The target is dihydrofolate reductase from Hartmannella cantabrigiensis.

Target sequence: MNGFALVVAVTKTMGIGNKGGLPWSSIRGDMNFFKKITSETKDAAKQNAVTMGRKTYVGIPAKFRPLSNRVNIVISTNANLRKEESIPDSVHIVDSFELAVTKAYSLPNIENVFVIGGSSVYAEAMKHPQCKTIFYTNILTPDFTCDTFFPKIEENVFKVTSRSDLQQEGETSYEFLTYSGV

Starting minibinder sequence: HRLRRKIMSLKERIEELEEELEFLVYEFIRSDYASRSPEVVREFYRRFRELFEEYERAMEELEELEEEEQ

Modelled complex:
């Protein structure tokens, strides 16, 4: 069964947001990981696909979209979006999350499919039976202030199958976990 | 000689700016777990515009210096 992966960064208290933004300042190692995991493939003839909501895509400054070296798939029910936002033909626009996953695997030479946001797309993806992997940056210190939290990961659905060495960036310590579906 | 060193230094700075701009974009994408506040969006675009303007000025300067080298 074709599956997809999520990429998330979470504090020790399960925090993911504060006042509509990230709880922490930039963590460069996490940003590098995000680029690497969504871009790199084991087969050089293949690319990964990244799936996102309309607001996430159009919020990216025009010079930096579509995200390079990845097939971009945008979820929108707005039939005029491509024209309104001058979206190139290389970007696939579909009107549901289910169609985004189906579209990704209908394309030639797709290796992995990632779901990268926004909030409504992410929430739908977390509940989906095809969510096979969670790349989870586990932020251990400091105790950042948070007002938005990641849902509990059920141990009978996902288990940790990989854990990186401890990473340190200034006062921030973190590790990369991989959760895999059981 | 002096011109060549200036060109090389500027190319290094341009590469740094490209990386910083990319990191801002990834930070913006990663922050979309909840509805972003207008303040967060405005601050992102302010930071982006500041770096992008420096990038554009550096690219213009590089073009001028490379023409002088020719």
């Amino acid at each position: 069964m074709n599956g997809f992966a999520l990429v998330v960064a979470v504090t020790k208290t399960m925090g993911i947001g504060n006042k509509g933004g990230l709880p922490w300042s930039s963590i460069r190692g996490d940003m590098n990981f995000f680029k690497k995991i969504t871009s790199e493939t084991k087969d050089a003839a293949k690319q990964n696909a990244v799936t996102m909501g309309r607001k996430t895509y159009v919020g990216i400054p025009a010079k930096f979209r579509p995200l390079s070296n990845r097939v971009n798939i945008v979820i929108s029910t707005n039939a005029n979006l491509r024209k309104e936002e001058s979206i190139p033909d290389s970007v696939h626009i579909v009107d549901s999350f289910e169609l985004a996953v189906t579209k990704a695997y209908s394309l030639p030479n797709i290796e992995n499919v990632f779901v990268i946001g926004g909030s409504s797309v992410y929430a739908e993806a977390m509940k989906h039976p095809q969510c096979k992997t969670i790349f989870y940056t586990n932020i251990l210190t400091p105790d950042f202030t948070c007002d938005t939290f990641f849902p509990k990961i059920e141990e009978n659905v996902f288990k940790v199958t990989s854990r990186s060495d401890l990473q340190q960036e200034g006062e921030t310590s973190y590790e990369f976990l991989t959760y895999s579906g059981v | 000689h002096r011109l060549r060193r200036k060109i090389m230094s500027l190319k290094e700075r341009i590469e740094e700016l490209e990386e910083e701009l990319e990191f801002l974009v990834y930070e913006f994408i990663r922050s979309d777990y909840a509805s972003r506040s207008p303040e967060v969006v405005r601050e992102f675009y302010r930071r982006f515009r500041e770096l992008f303007e420096e990038y554009e000025r550096a690219m213009e300067e590089l073009e001028e210096l490379e023409e002088e080298e020719q």

All structures here are computer models, and every binding outcome is predicted from them rather than measured.

What happens when V25->M, Y33->F and V40->H are made in the starting binder, our first incumbent, or best design so far? V25 rests against target I60 and F64, Y33 against target V8, I16 and Y122, and V40 against target G20 and G21. The candidate ranks lower. M25 also reaches target L67, F33 loses V8, and H40 keeps the glycines. The missing hydroxyl or the bulkier side chains may be responsible, but the contacts do not decide between them.

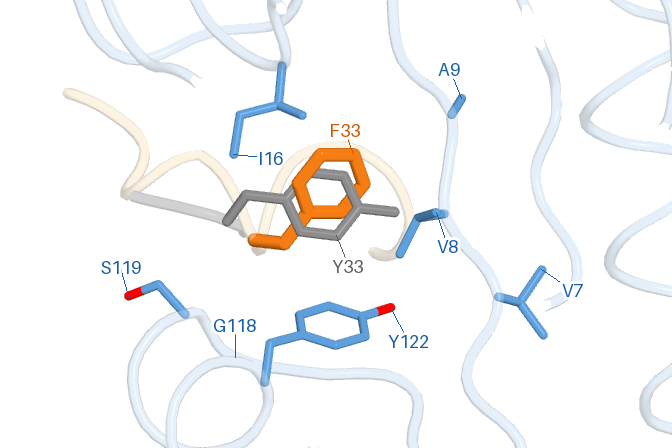
Y33->F near target V8, I16 and Y122, with the old side chain gray, the new one orange and target residues blue. Here and below, any dashes link polar atoms that lie close in one sampled model; a bond that most other predictions lack is treated as absent in the text.

How do R30->F, Y33->L and A34->S fare? R30 forms a salt bridge with target D30 and touches M31 and F34, Y33 lies by target I16 and Y122, and A34 has no stable partner. The predicted effect is negative. F30 keeps only target F34, L33 makes no lasting contact, and S34 grazes target K55. Binder Y26 also trades its hydrogen bond with target R70 for one with D30, suggesting that a ring at position 30 disturbs its neighbors.

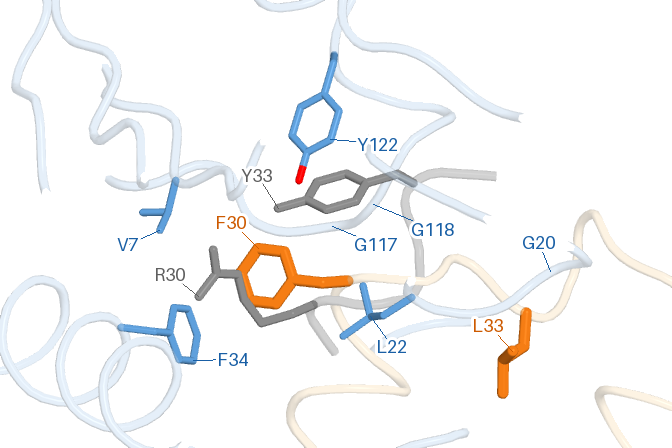
R30->F and Y33->L near target L22, F34 and Y122.

What about L21->F, E22->Q and F44->L? L21 touches target F64, E22 pairs with target K35, and F44, on the binder's second helix, leans on target P61. This candidate ranks far lower, and the model cannot place it reliably. Removing a charge while reshaping hydrophobic contacts may be too disruptive, though no new contacts are available to check.

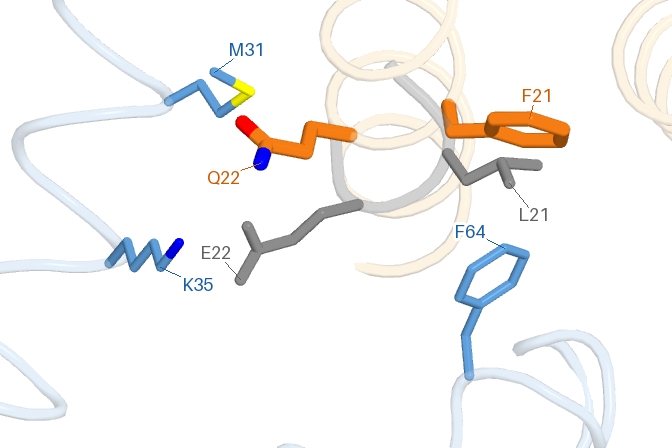
E22->Q and L21->F near target M31, K35 and F64.

Suppose L21->F comes with I29->Q and F48->Y instead? L21 and F48 share target F64, F48 also meets P61, and I29 sits among target T56, I60, L67 and I116. The mutations are predicted to impair binding severely, leaving no trustworthy pose. A polar amide in the largely greasy pocket around binder position 29 is a plausible cause, but it is not tested alone.

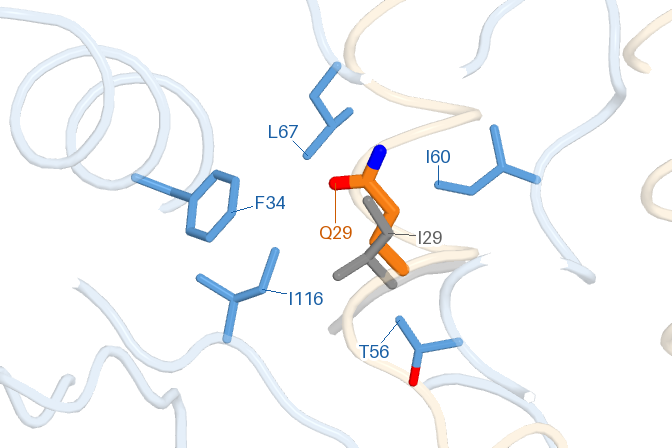
I29->Q among target F34, T56, I60, L67 and I116.

How does the binder respond to F28->M, R30->H and F52->M? F28 covers target G59, R30 pairs with target D30, and F52 lies along target K63. The predicted effect is strongly negative. Both methionines keep the old partners, with M52 adding target F64, while H30 touches only target F34. Binder Y26 again leaves target R70 for D30, so a ring at position 30 again looks suspect.

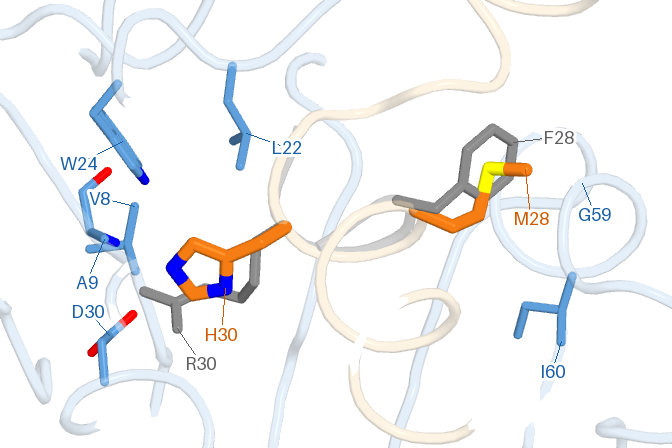
R30->H and F28->M near target L22, D30, G59 and I60.

What follows from E19->D, Y33->K and F44->V? E19 makes a salt bridge with target R28, Y33 nestles against target V8, I16 and Y122, and F44 meets target P61. The candidate ranks much lower, with no dependable placement. Burying a lysine could be costly, as could shortening the other side chains.

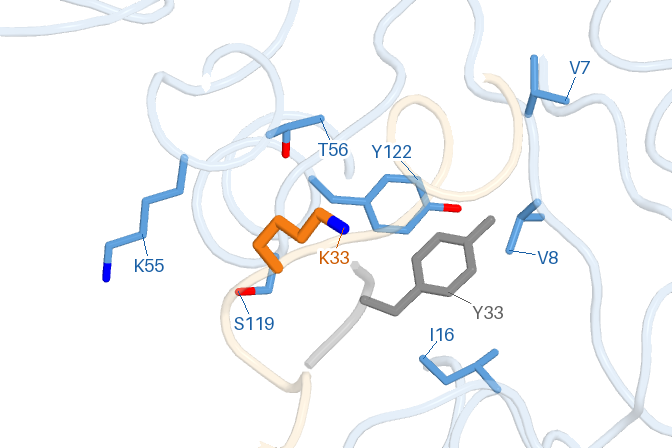
Y33->K, laid onto the incumbent's pose, near target V8, I16 and Y122.

Where do L21->S, E27->T and F48->W lead? L21 touches target F64, E27 only brushes target L22, S26 and M31, and F48 spans target P61 and F64. They are predicted to impair binding greatly. S21 and W48 keep the same partners, T27 settles against target L22, and binder R36 gains a salt bridge with target D147, but binder I29 loses target I116. A small polar serine and a bulky tryptophan may fit poorly around target F64 even while touching it.

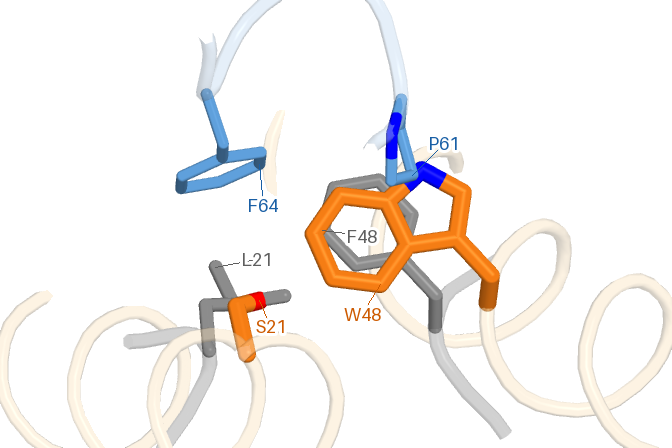
F48->W and L21->S beside target P61 and F64.

What do E18->Y, R30->K and Y33->Q do? E18 has no regular partner, R30 engages target D30, M31 and F34, and Y33 contacts target V8, I16 and Y122. The candidate ranks higher and becomes the incumbent, carrying all three forward. Y18 now reaches target F64, and K30 keeps the salt bridge and target F34, while Q33 has no persistent contact. Extra aromatic cover for F64 may help, although the credit cannot be divided.

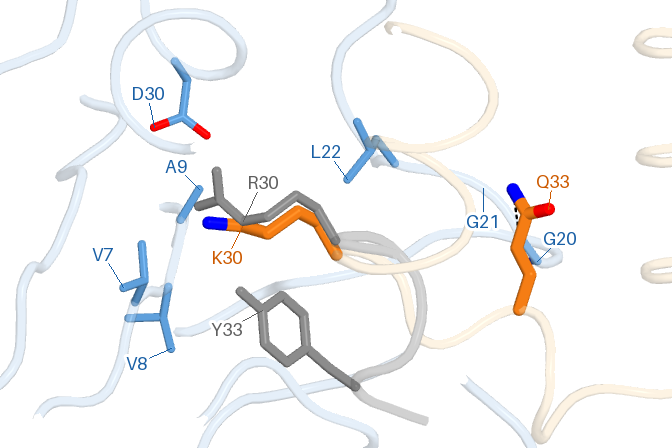
R30->K and Y33->Q near target V8, L22 and D30.

What is the effect of Y18->S, V25->I and F52->A? Y18 and V25 both touch target F64, and F52 lies against target K63. It is predicted to be negative. I25 still meets F64, but S18 and A52 lose touch with the target, and a new salt bridge from binder E56 to K63 does not make up the difference. This target loop probably benefits from large side chains at binder positions 18 and 52.

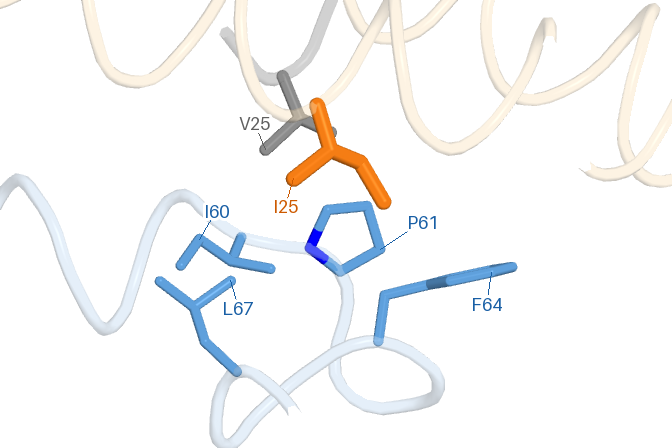
V25->I near target I60, P61, F64 and L67.

How do K30->L, S35->G and F52->W compare? K30 pairs with target D30 and touches F34, S35 sits in the binder's loop without a firm contact, and F52 meets target K63. They are predicted to improve binding, and all three enter the incumbent. L30 keeps target F34 without the salt bridge, G35 skims target G20 and S119, and W52 covers both K63 and F64. Binder D32 gains a hydrogen bond to the backbone of target G118. The salt bridge is evidently dispensable here; the wider ring and a more flexible loop may both contribute.

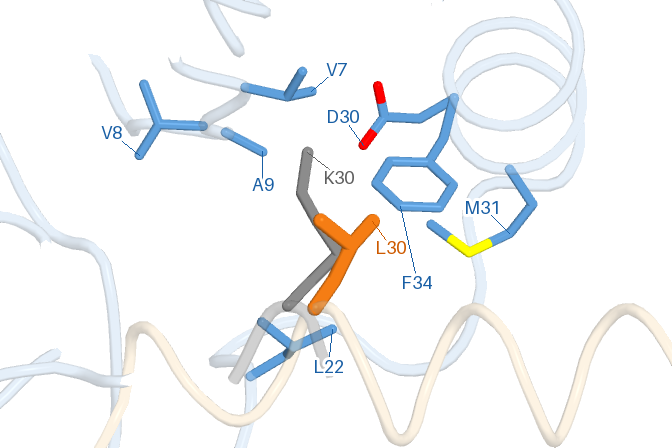
K30->L near target L22, D30, M31 and F34.

What comes of Y26->A, D32->M and Q33->P? Y26 touches target M31, F34 and K35 and hydrogen-bonds to R70. D32 bonds to target T56 and G118, and Q33 by now bonds to the backbone of target A9 and I16. The candidate ranks lower. A26 keeps only M31 and F34, M32 loses those bonds but makes a backbone bond to target S119, and P33 touches only target Y122. Neither methionine nor proline can replace the polar side chains, and proline may also strain the helix.

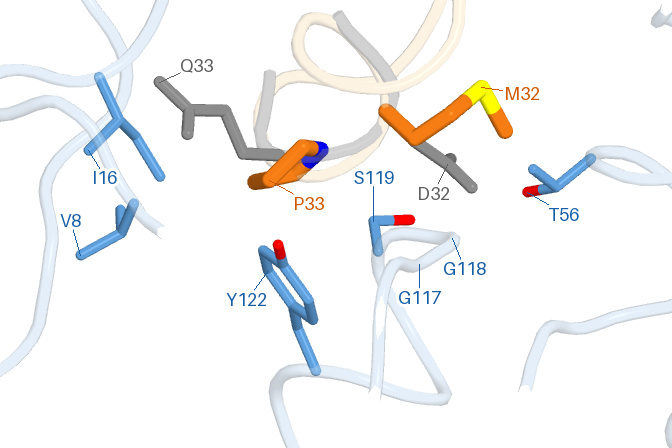
D32->M and Q33->P near target I16, T56, G118 and Y122.

How about V25->Y, R36->Y and F48->L? V25 fits against target I60 and F64, R36 makes a backbone hydrogen bond with target G20, and F48 touches target P61 and F64. The predicted effect is sharply negative, and the model finds no convincing way to dock the binder. Tyrosine may be too large for the valine's space, while leucine may underfill the phenylalanine's.

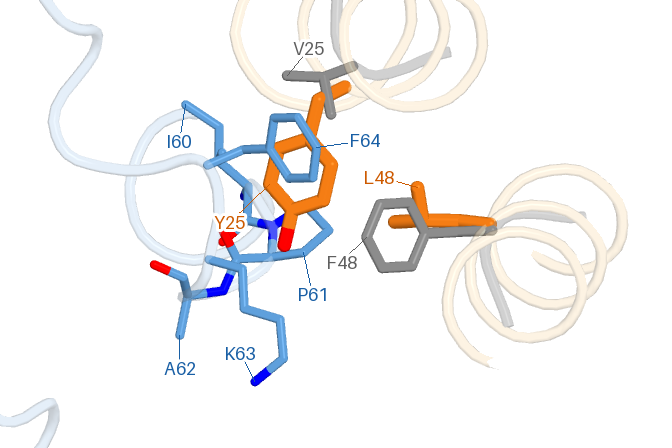
V25->Y and F48->L, laid onto the incumbent's pose, near target I60, P61 and F64.

What if F48->L is combined with L21->F and E27->Q? F48 and L21 flank target F64, and E27 lightly touches target L22, S25 and M31. This candidate ranks lower. F21 keeps F64 and Q27 bonds to the backbone of target S25, but L48 retains only target P61, and binder Y26 slips away from target K35 and R70. Changing the shapes around F64 probably outweighs the added hydrogen bond.

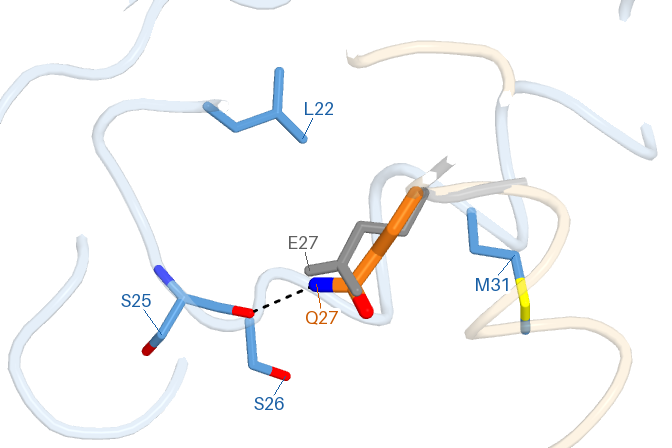
E27->Q near target L22, S25 and M31.

What do Y18->F, L21->V and S37->A bring? Y18 and L21 contact target F64, while S37 hydrogen-bonds to the backbone of target K19 and G20. They are predicted to impair binding. F18 and V21 still reach F64, and A37 keeps the backbone bond to G20 but loses K19. The lost serine hydroxyl or the shorter side chain at position 21 could explain the drop.

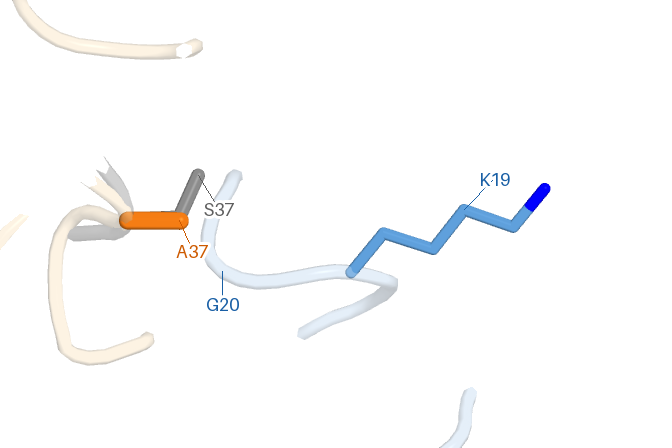
S37->A beside target K19 and G20.

What changes with F23->L, A34->V and R36->M? F23 touches target R28, M31 and N32, A34 touches target G21, and R36 bonds through its backbone to target G20. The predicted effect is positive, and the incumbent takes on all three. L23 keeps only M31 and M36 merely grazes G20, but V34 spreads across target I16, G17 and G21. Binder Q33 gains bonds to the backbone of target V7 and I116 while losing A9, and binder D32 lets go of target G118. Valine may fill spare room and help seat the end of the helix.

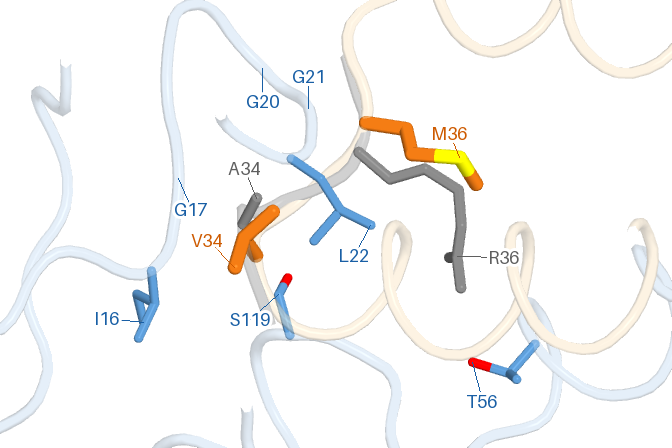
A34->V and R36->M near target I16, G17, G20 and G21.

How do Y26->A, D32->E and W52->Y turn out? Y26 contacts target M31, F34, K35 and R70, D32 bonds to target T56 and S119, and W52 covers target K63 and F64. The candidate ranks about level, so the incumbent stays. E32 and Y52 preserve their predecessors' contacts, while A26 loses K35 and R70. The bond to R70 therefore seems optional, though new contacts, such as binder E22 with target F64, may offset its loss.

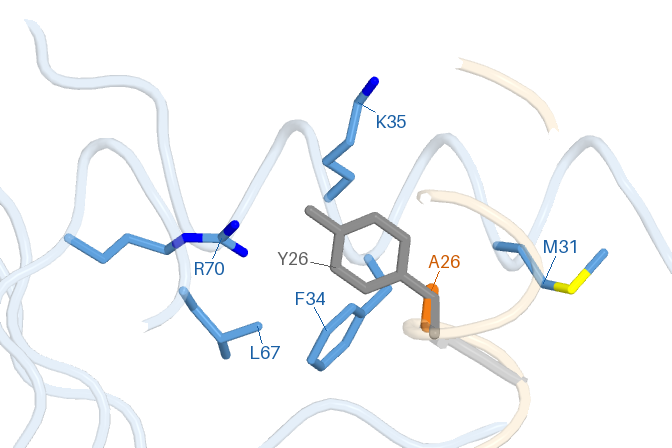
Y26->A near target M31, F34, K35 and R70.

What results from E22->F, L23->F and G35->T? E22 forms a salt bridge with target K35, L23 touches target M31, and G35 hovers near target G20, G21 and S119. The candidate ranks lower. F22 contacts target M31, F34, K35 and F64, F23 adds target S26 and R28, and T35 stays peripheral. The salt bridge is gone, however, the pose shifts, and binder Y26 leaves target R70. The added bulk may push the helix out of position.

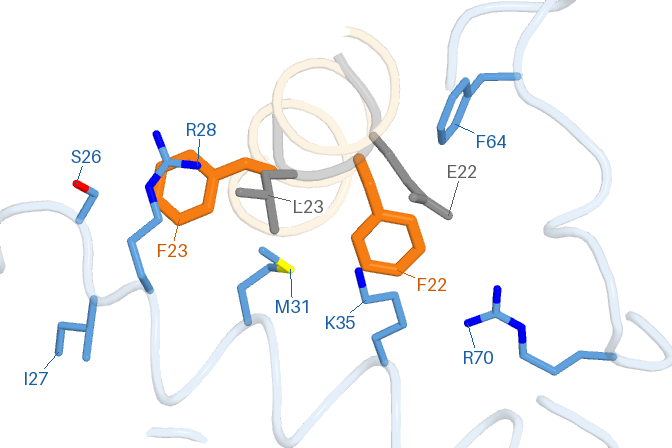
E22->F and L23->F near target R28, M31, K35 and F64.

And what of G35->D, M36->L and F44->L? G35 and M36 lie loosely by target G20, and F44 rests on target P61. The mutations are predicted to impair binding. D35 and L36 remain at the margin, while L44 no longer holds P61. Losing the ring against proline is a likely cause, consistent with the other candidates that shrink position 44, though replacing the loop glycine may also matter.

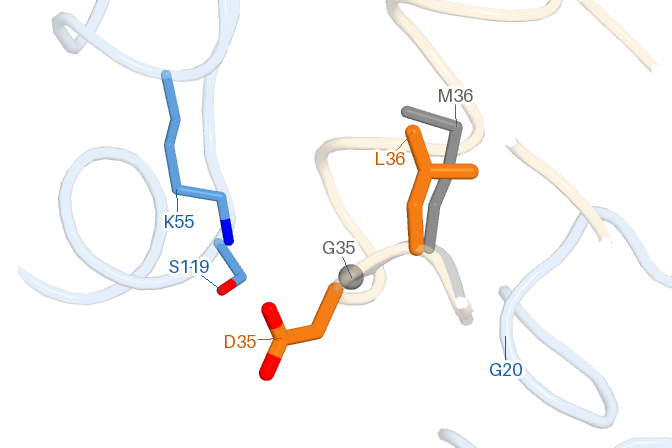
G35->D and M36->L near target G20, K55 and S119.

The best design overall is the remaining incumbent, which carries E18->Y, F23->L, R30->L, Y33->Q, A34->V, S35->G, R36->M and F52->W. It ranks far higher than the start, and its interface is predicted with confidence.

Final sequence: HRLRRKIMSLKERIEELYEELELLVYEFILSDQVGMSPEVVREFYRRFRELWEEYERAMEELEELEEEEQ

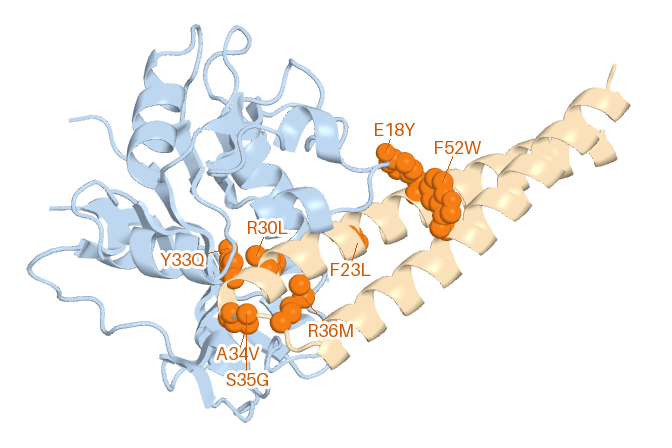
The whole final complex, with the target pale blue, the binder pale orange and side chains that differ from the start as orange spheres.

Because the mutations come in groups, preferences at single positions remain inferences. The predictions favor close hydrophobic cover for the target loop from I60 to F64: binder L21 and V25 at their original sizes, phenylalanine at 44 and 48, and large aromatics at 18 and 52. Along the first helix, they favor I29 against target F34, I60, L67 and I116, leucine at 23 and 30, and E20 and E22 paired with target R28 and K35. Binder Y26 reaches target R70, but appears replaceable.

At the end of that helix, the predictions favor an acidic residue at 32 to bond with target T56, glutamine at 33 for the target backbone, and valine at 34 against target I16, G17 and G21, followed by a loop with glycine at 35 and serine at 37. They disfavor rings at binder positions 22, 25 and 30, a polar residue at 21 or 29, lysine or proline at 33, and smaller side chains at 44 and 48.